# Substitutions in a minibinder against an ASCH domain-containing protein

The target is an ASCH domain-containing protein from the TACK group.

Target sequence: MGKRRSKITFSLFEPIKYLIENEEVYTIRPQRSKVIDENGVYIYYKGMRIGKGKKERVGSVARLGKWKVIKKDKTVVDLDEFVDKSGFKTVKDWIKAVITVNKRMPAFLQLYRVVVEELDYEKDELLKALIGLEKEGGSENDRKM

Starting binder sequence: QEEEEEGGEETEEEQKKVVKEIRKEYTPKELKLIEKQLRKMAAEDGVKYSKKNSNQYFLMFLVVHPNFLEEQQ

Every structure and outcome described here is a computational prediction, not a measurement.

## 1. L59→Y/V63→Y

In binder helix 3, L59 rests against target M105 and A107, and V63 against target V61, L79, I95 and M105. With tyrosine at both positions, the design is far inferior to the starting binder by the score. No reliable binding pose is predicted. The rings may be too bulky for this hydrophobic surface, although their individual effects cannot be separated.

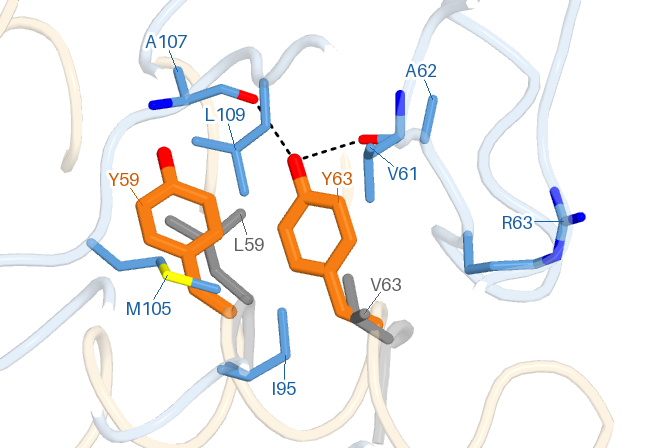
L59→Y/V63→Y near target V61, I95, M105 and A107, with old side chains gray, new ones orange and target residues blue. Throughout, dashed lines are the polar contacts of just the one model drawn; a bond that most other predictions lack is treated as absent in the text.

## 2. L59→Y/V64→M

Tyrosine again replaces binder L59 beside target M105 and A107, while methionine replaces V64, which touches target K92 and I95. This design is far inferior to the start by the score and cannot be placed confidently on the target. The tyrosine shared with design 1 is a plausible cause, but neither design tests it alone.

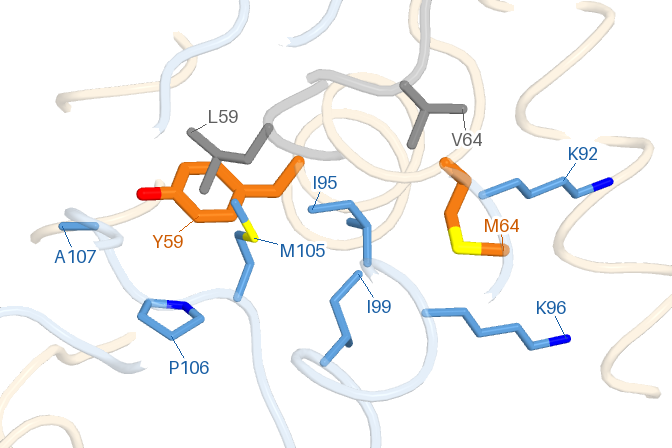
L59→Y/V64→M with target K92, I95, M105 and A107.

## 3. L59→M

Binder L59, the partner of target M105 and A107, becomes a flexible, unbranched methionine. By the score, the result is inferior to the start. M59 touches the same residues and binder Q56 gains target I99, but binder E10 loses its contacts with target P106 and F108, and binder V18 leaves target A107. Leucine's shape, beyond its hydrophobicity, may help seat the surrounding interface.

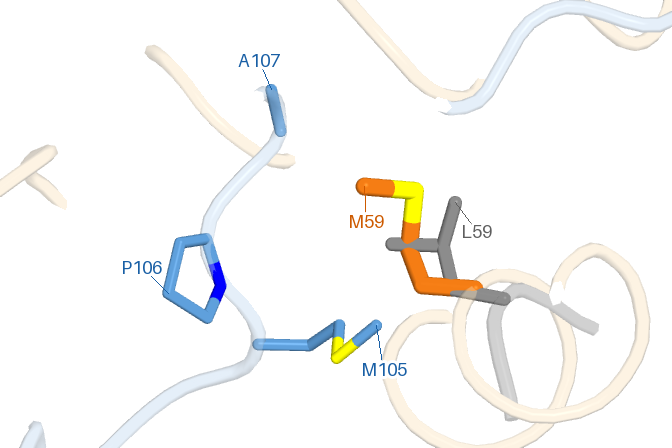
L59→M beside target M105, P106 and A107.

## 4. D45→N

In binder helix 2, D45 forms a salt bridge with target K96. Substituting asparagine, similar in size but neutral, gives a design inferior to the start by the score. N45 only grazes the lysine and the pose shifts, suggesting that the negative charge helps position this helix.

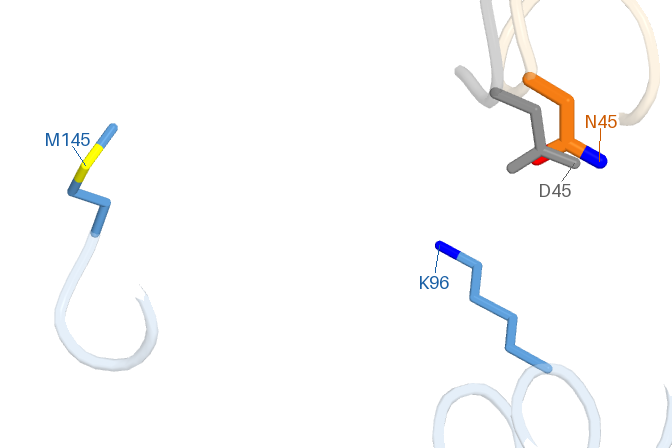
D45→N with target K96 and M145.

## 5. Q56→M

Q56 in binder helix 3 lies against target R104 and M105 and hydrogen-bonds to the latter's backbone. With methionine here, the design scores about level with the start, which remains the best design so far. In a shifted pose, M56 trades those contacts for target I99, while binder E4 reaches target K7 and binder M60 reaches target I95. The new packing may offset the lost hydrogen bond.

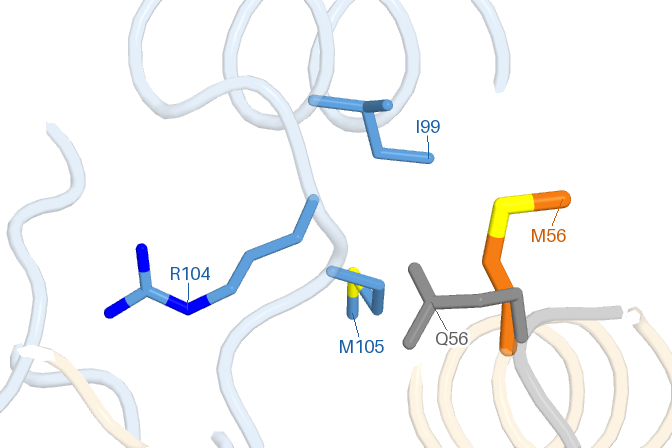
Q56→M among target I99, R104 and M105.

## 6. E25→S/L59→Q

Serine replaces E25 of binder helix 1, which touches target K66, and glutamine replaces L59 against target M105 and A107. The pair proves far inferior to the start by the score, with no dependable pose. A polar amide on a hydrophobic patch is a likely liability, though the serine may also contribute.

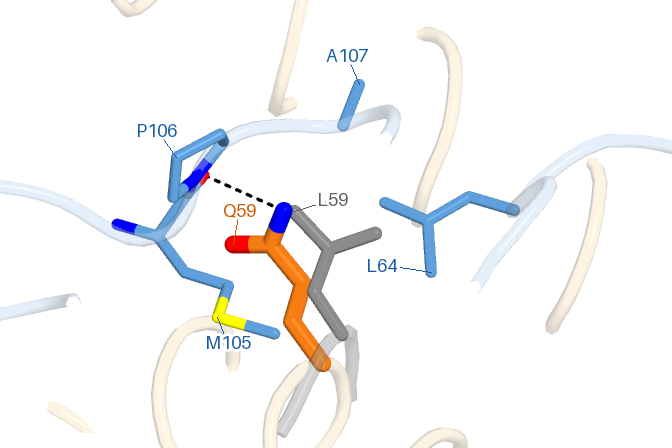
L59→Q with target L64, M105, P106 and A107.

## 7. E9→R

The binder loop residue E9, in marginal contact with target R32 and R104, becomes arginine. The score is essentially unchanged, and the starting binder is retained. R9 finds no consistent partner. As the pose moves, binder Q56 exchanges target R104 for I99, and binder Y26 loses target K66. The sign of the charge at position 9 appears to matter little.

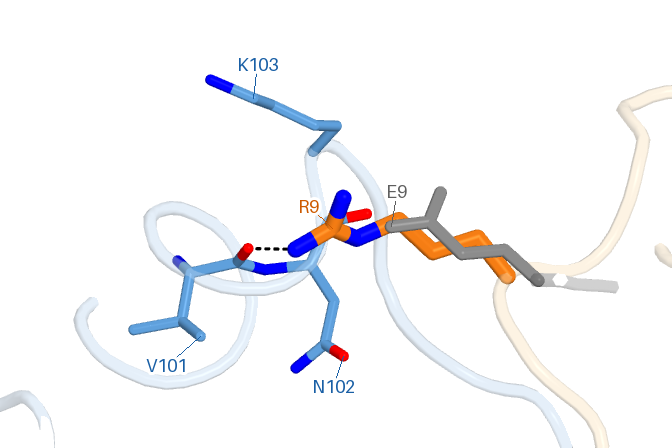
E9→R near target V101, N102 and K103, with the old binder superimposed on the new pose.

## 8. E4→A/E9→L

Two glutamates in the binder's N-terminal loop become nonpolar: E4, which has no stable target contact, and E9, which brushes target R32 and R104. The design is superior by the score and becomes the best design so far.

L9 packs against target P30, R104 and P106, whereas A4 only skims target V101 and N102. In the altered pose, binder E12 meets target R104, although binder E10 loses contacts with target P106 and F108, and binder Y26 with target K66. Leucine plausibly suits the proline rings and the aliphatic stem of arginine, but neither substitution is tested alone.

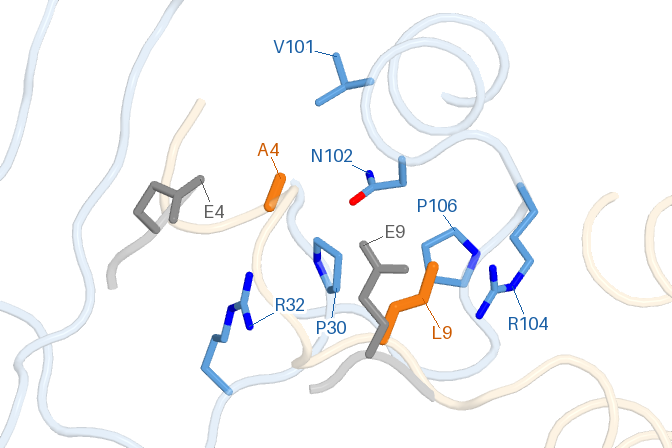
E4→A/E9→L with target P30, V101, N102, R104 and P106.

## 9. E5→K/E25→L

In design 8, binder loop residue E5 lightly touches target V101, and binder E25 has no persistent partner. Changing them to lysine and leucine, respectively, makes the design far inferior by the score. The prediction yields no credible pose, and the sparse earlier contacts do not explain so large a loss.

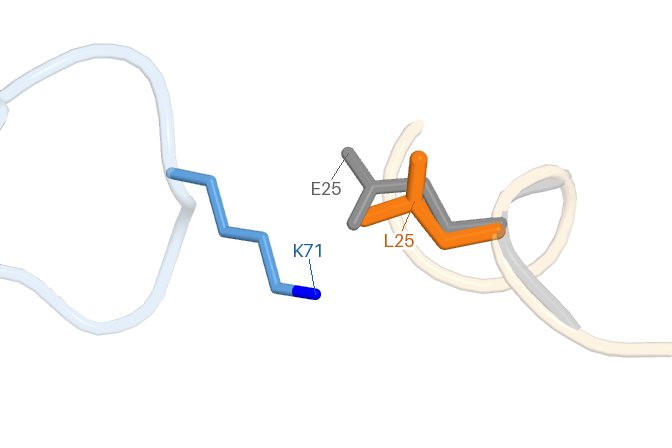
E25→L near target K71, with the variant superimposed on the earlier design's pose.

## 10. E12→D/I22→L

Both substitutions lie in binder helix 1, where E12 rests on target R104 and I22 makes no regular target contact. The design is comparable to design 8 by the score and is not carried forward. The pose shifts and D12 forms a salt bridge with target R104, while L22 remains unengaged. The bridge may simply replace packing of similar value.

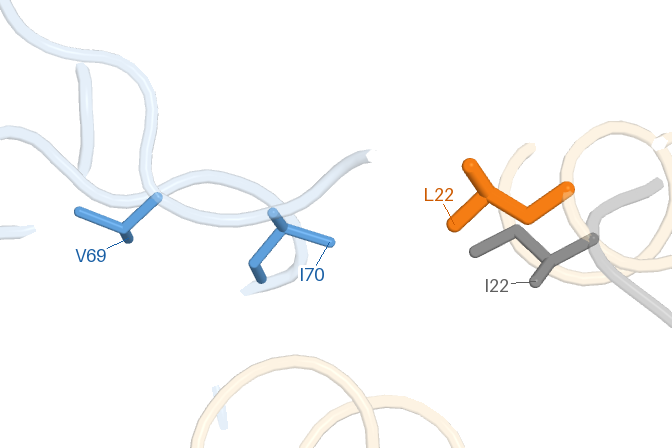
I22→L with target V69 and I70.

## 11. E2→R/M60→E

Arginine replaces binder loop residue E2, which grazes target K7 and T9, and glutamate replaces M60 of helix 3, which contacts target I99 and M105. Superior to design 8 by the score, this becomes the best design so far.

E60 keeps contact with target I99 and forms a salt bridge with target K96, while R2 has no lasting partner. The pose shifts, and binder D45 loses a bridge it had formed with target K92. Glutamate seems suited to this boundary between nonpolar and basic surface, although a contribution from R2 cannot be excluded.

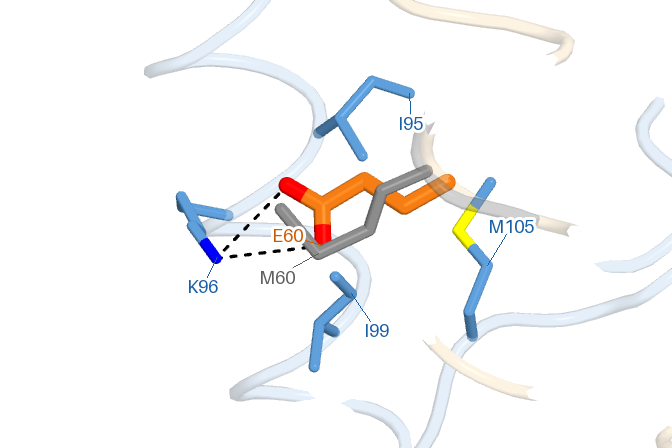
M60→E beside target I95, K96, I99 and M105.

## 12. L9→E/E10→W

Binder L9, which lies against target P30, R104 and P106, reverts to glutamate. Tryptophan replaces binder E10, which at this stage touches target P106 and A107, hydrogen-bonds to the A107 backbone, and bonds through its own backbone to target R104. By the score, the design is far inferior to design 11. No reliable pose emerges, perhaps because the loop gives up both leucine packing and a glutamate hydrogen bond.

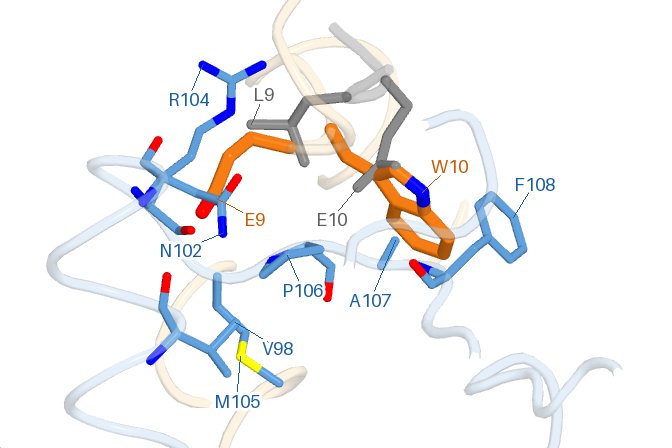
L9→E/E10→W near target R104, P106, A107 and F108, with the variant overlaid on the earlier design's pose.

## 13. Y26→G/V64→L

Binder loop residue Y26, now without a steady partner, becomes glycine, and V64, against target K92 and I95, becomes leucine. The result is on a par with design 11 by the score, and neither substitution is kept. In a changed pose, L64 touches target V91 and I95, and binder I34 and L69 reach target W67. Position 64 apparently accepts a slightly larger aliphatic group, at least in this pairing.

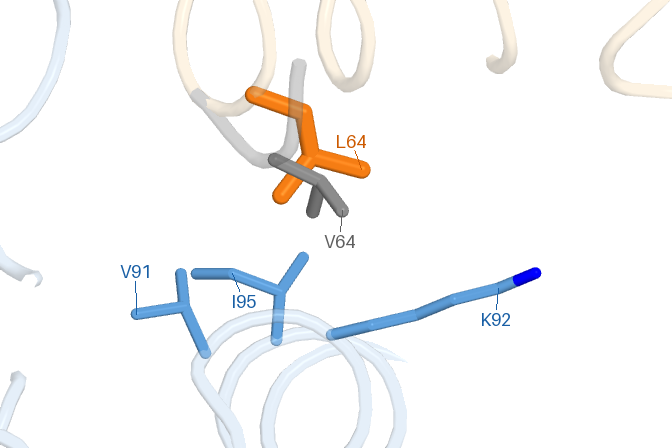
V64→L with target V91, K92 and I95.

## 14. L59→V

Binder L59, still against target M105 and A107, is shortened to valine. This design is far inferior to design 11 by the score and lacks a trustworthy pose. Valine has less reach and is less favorable in helices. Together with the methionine result, this suggests that the site depends on leucine's particular length and branching.

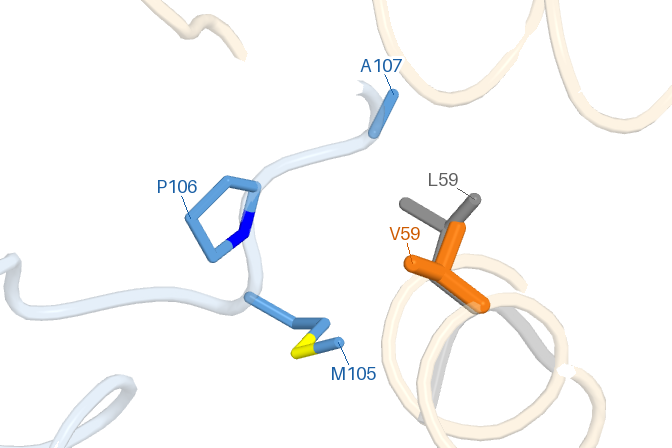
L59→V beside target M105, P106 and A107, with the variant placed on the earlier design's pose.

## 15. E10→Y

Tyrosine replaces binder E10, which contacts target P106 and hydrogen-bonds with target R104 and A107. The design is far inferior to design 11 by the score. Y10 keeps its backbone bond to target R104 and leans on target F108, but the bond to target A107 disappears. The pose moves, and binder L9 and E12 both lose their packing with target R104. The glutamate side chain therefore probably holds the loop in register.

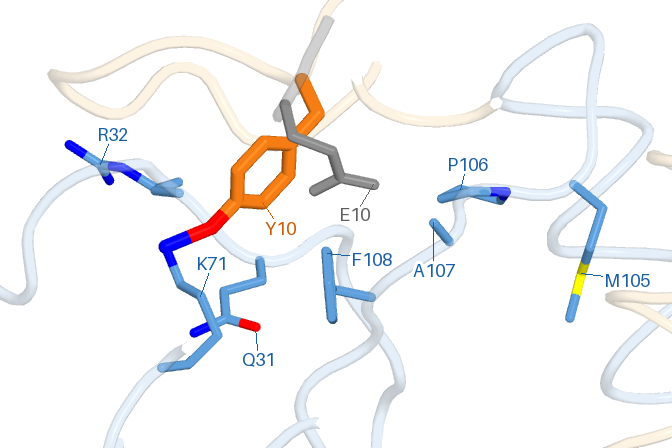
E10→Y with target M105, P106, A107 and F108.

## 16. P66→K

In binder helix 4, P66 has no consistent target contact in design 11. With lysine in its place, the design is superior by the score, and the substitution is kept.

Binder K66 packs against target R63 and D78 and forms salt bridges with target D78 and D80. Elsewhere, binder E25 regains target K66, binder Y26 hydrogen-bonds to the backbone of target L64, and binder E60 adds packing against target K96. Pairing with the acidic patch is the likely benefit, and removing proline may also let the backbone adjust.

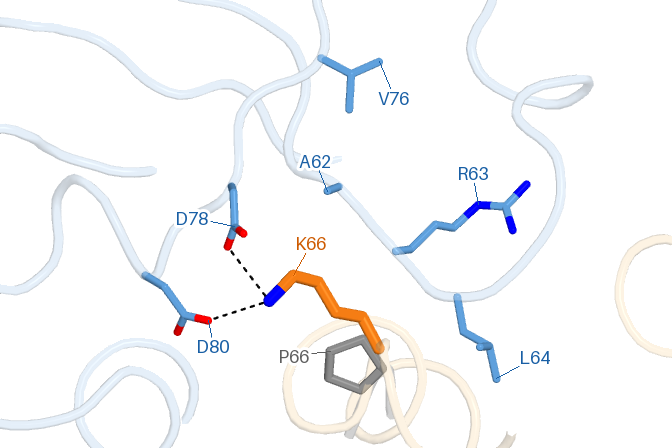
P66→K near target R63, D78 and D80.

## Final design and target preferences

Design 16 is the best overall and is far superior to the start by the score, with a confidently predicted interface. It carries E2→R/E4→A/E9→L/M60→E/P66→K.

Final binder sequence: QREAEEGGLETEEEQKKVVKEIRKEYTPKELKLIEKQLRKMAAEDGVKYSKKNSNQYFLEFLVVHKNFLEEQQ

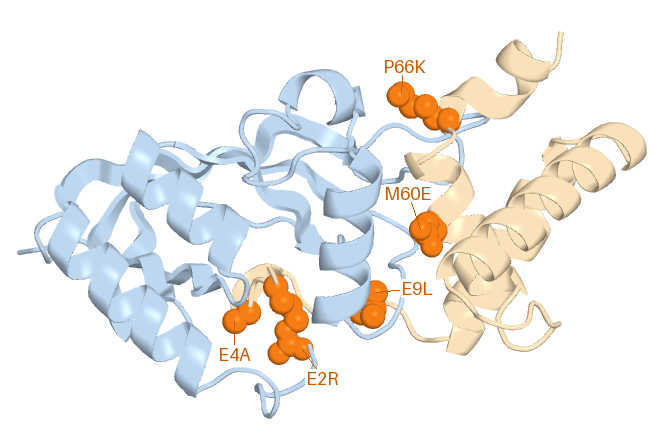
The whole final complex, with the target pale blue, the binder pale orange and side chains that differ from the start shown as orange spheres.

The predictions favor an aliphatic center on binder helix 3: leucine at 59 against target M105 and A107, valine at 63 against target V61, I95 and M105, and valine or possibly leucine at 64. In the binder loop, they favor glutamate at 10 for the target A107 backbone and, in combination with A4, leucine at 9 against target R104 and P106.

Around this center, the predictions favor complementary charges: acidic binder residues at 45 and 60 for target K96, and lysine at 66 for target D78 and D80. Binder E44 pairs with target K92 and binder Q15 bonds to the target M105 backbone, but neither is tested. Binder positions 12 and 56 appear more tolerant.

The predictions argue against replacing binder L59, even conservatively, placing an aromatic ring at position 10, or neutralizing D45. The pair E5→K/E25→L is also strongly disfavored, so positions with little target contact cannot be assumed free to vary.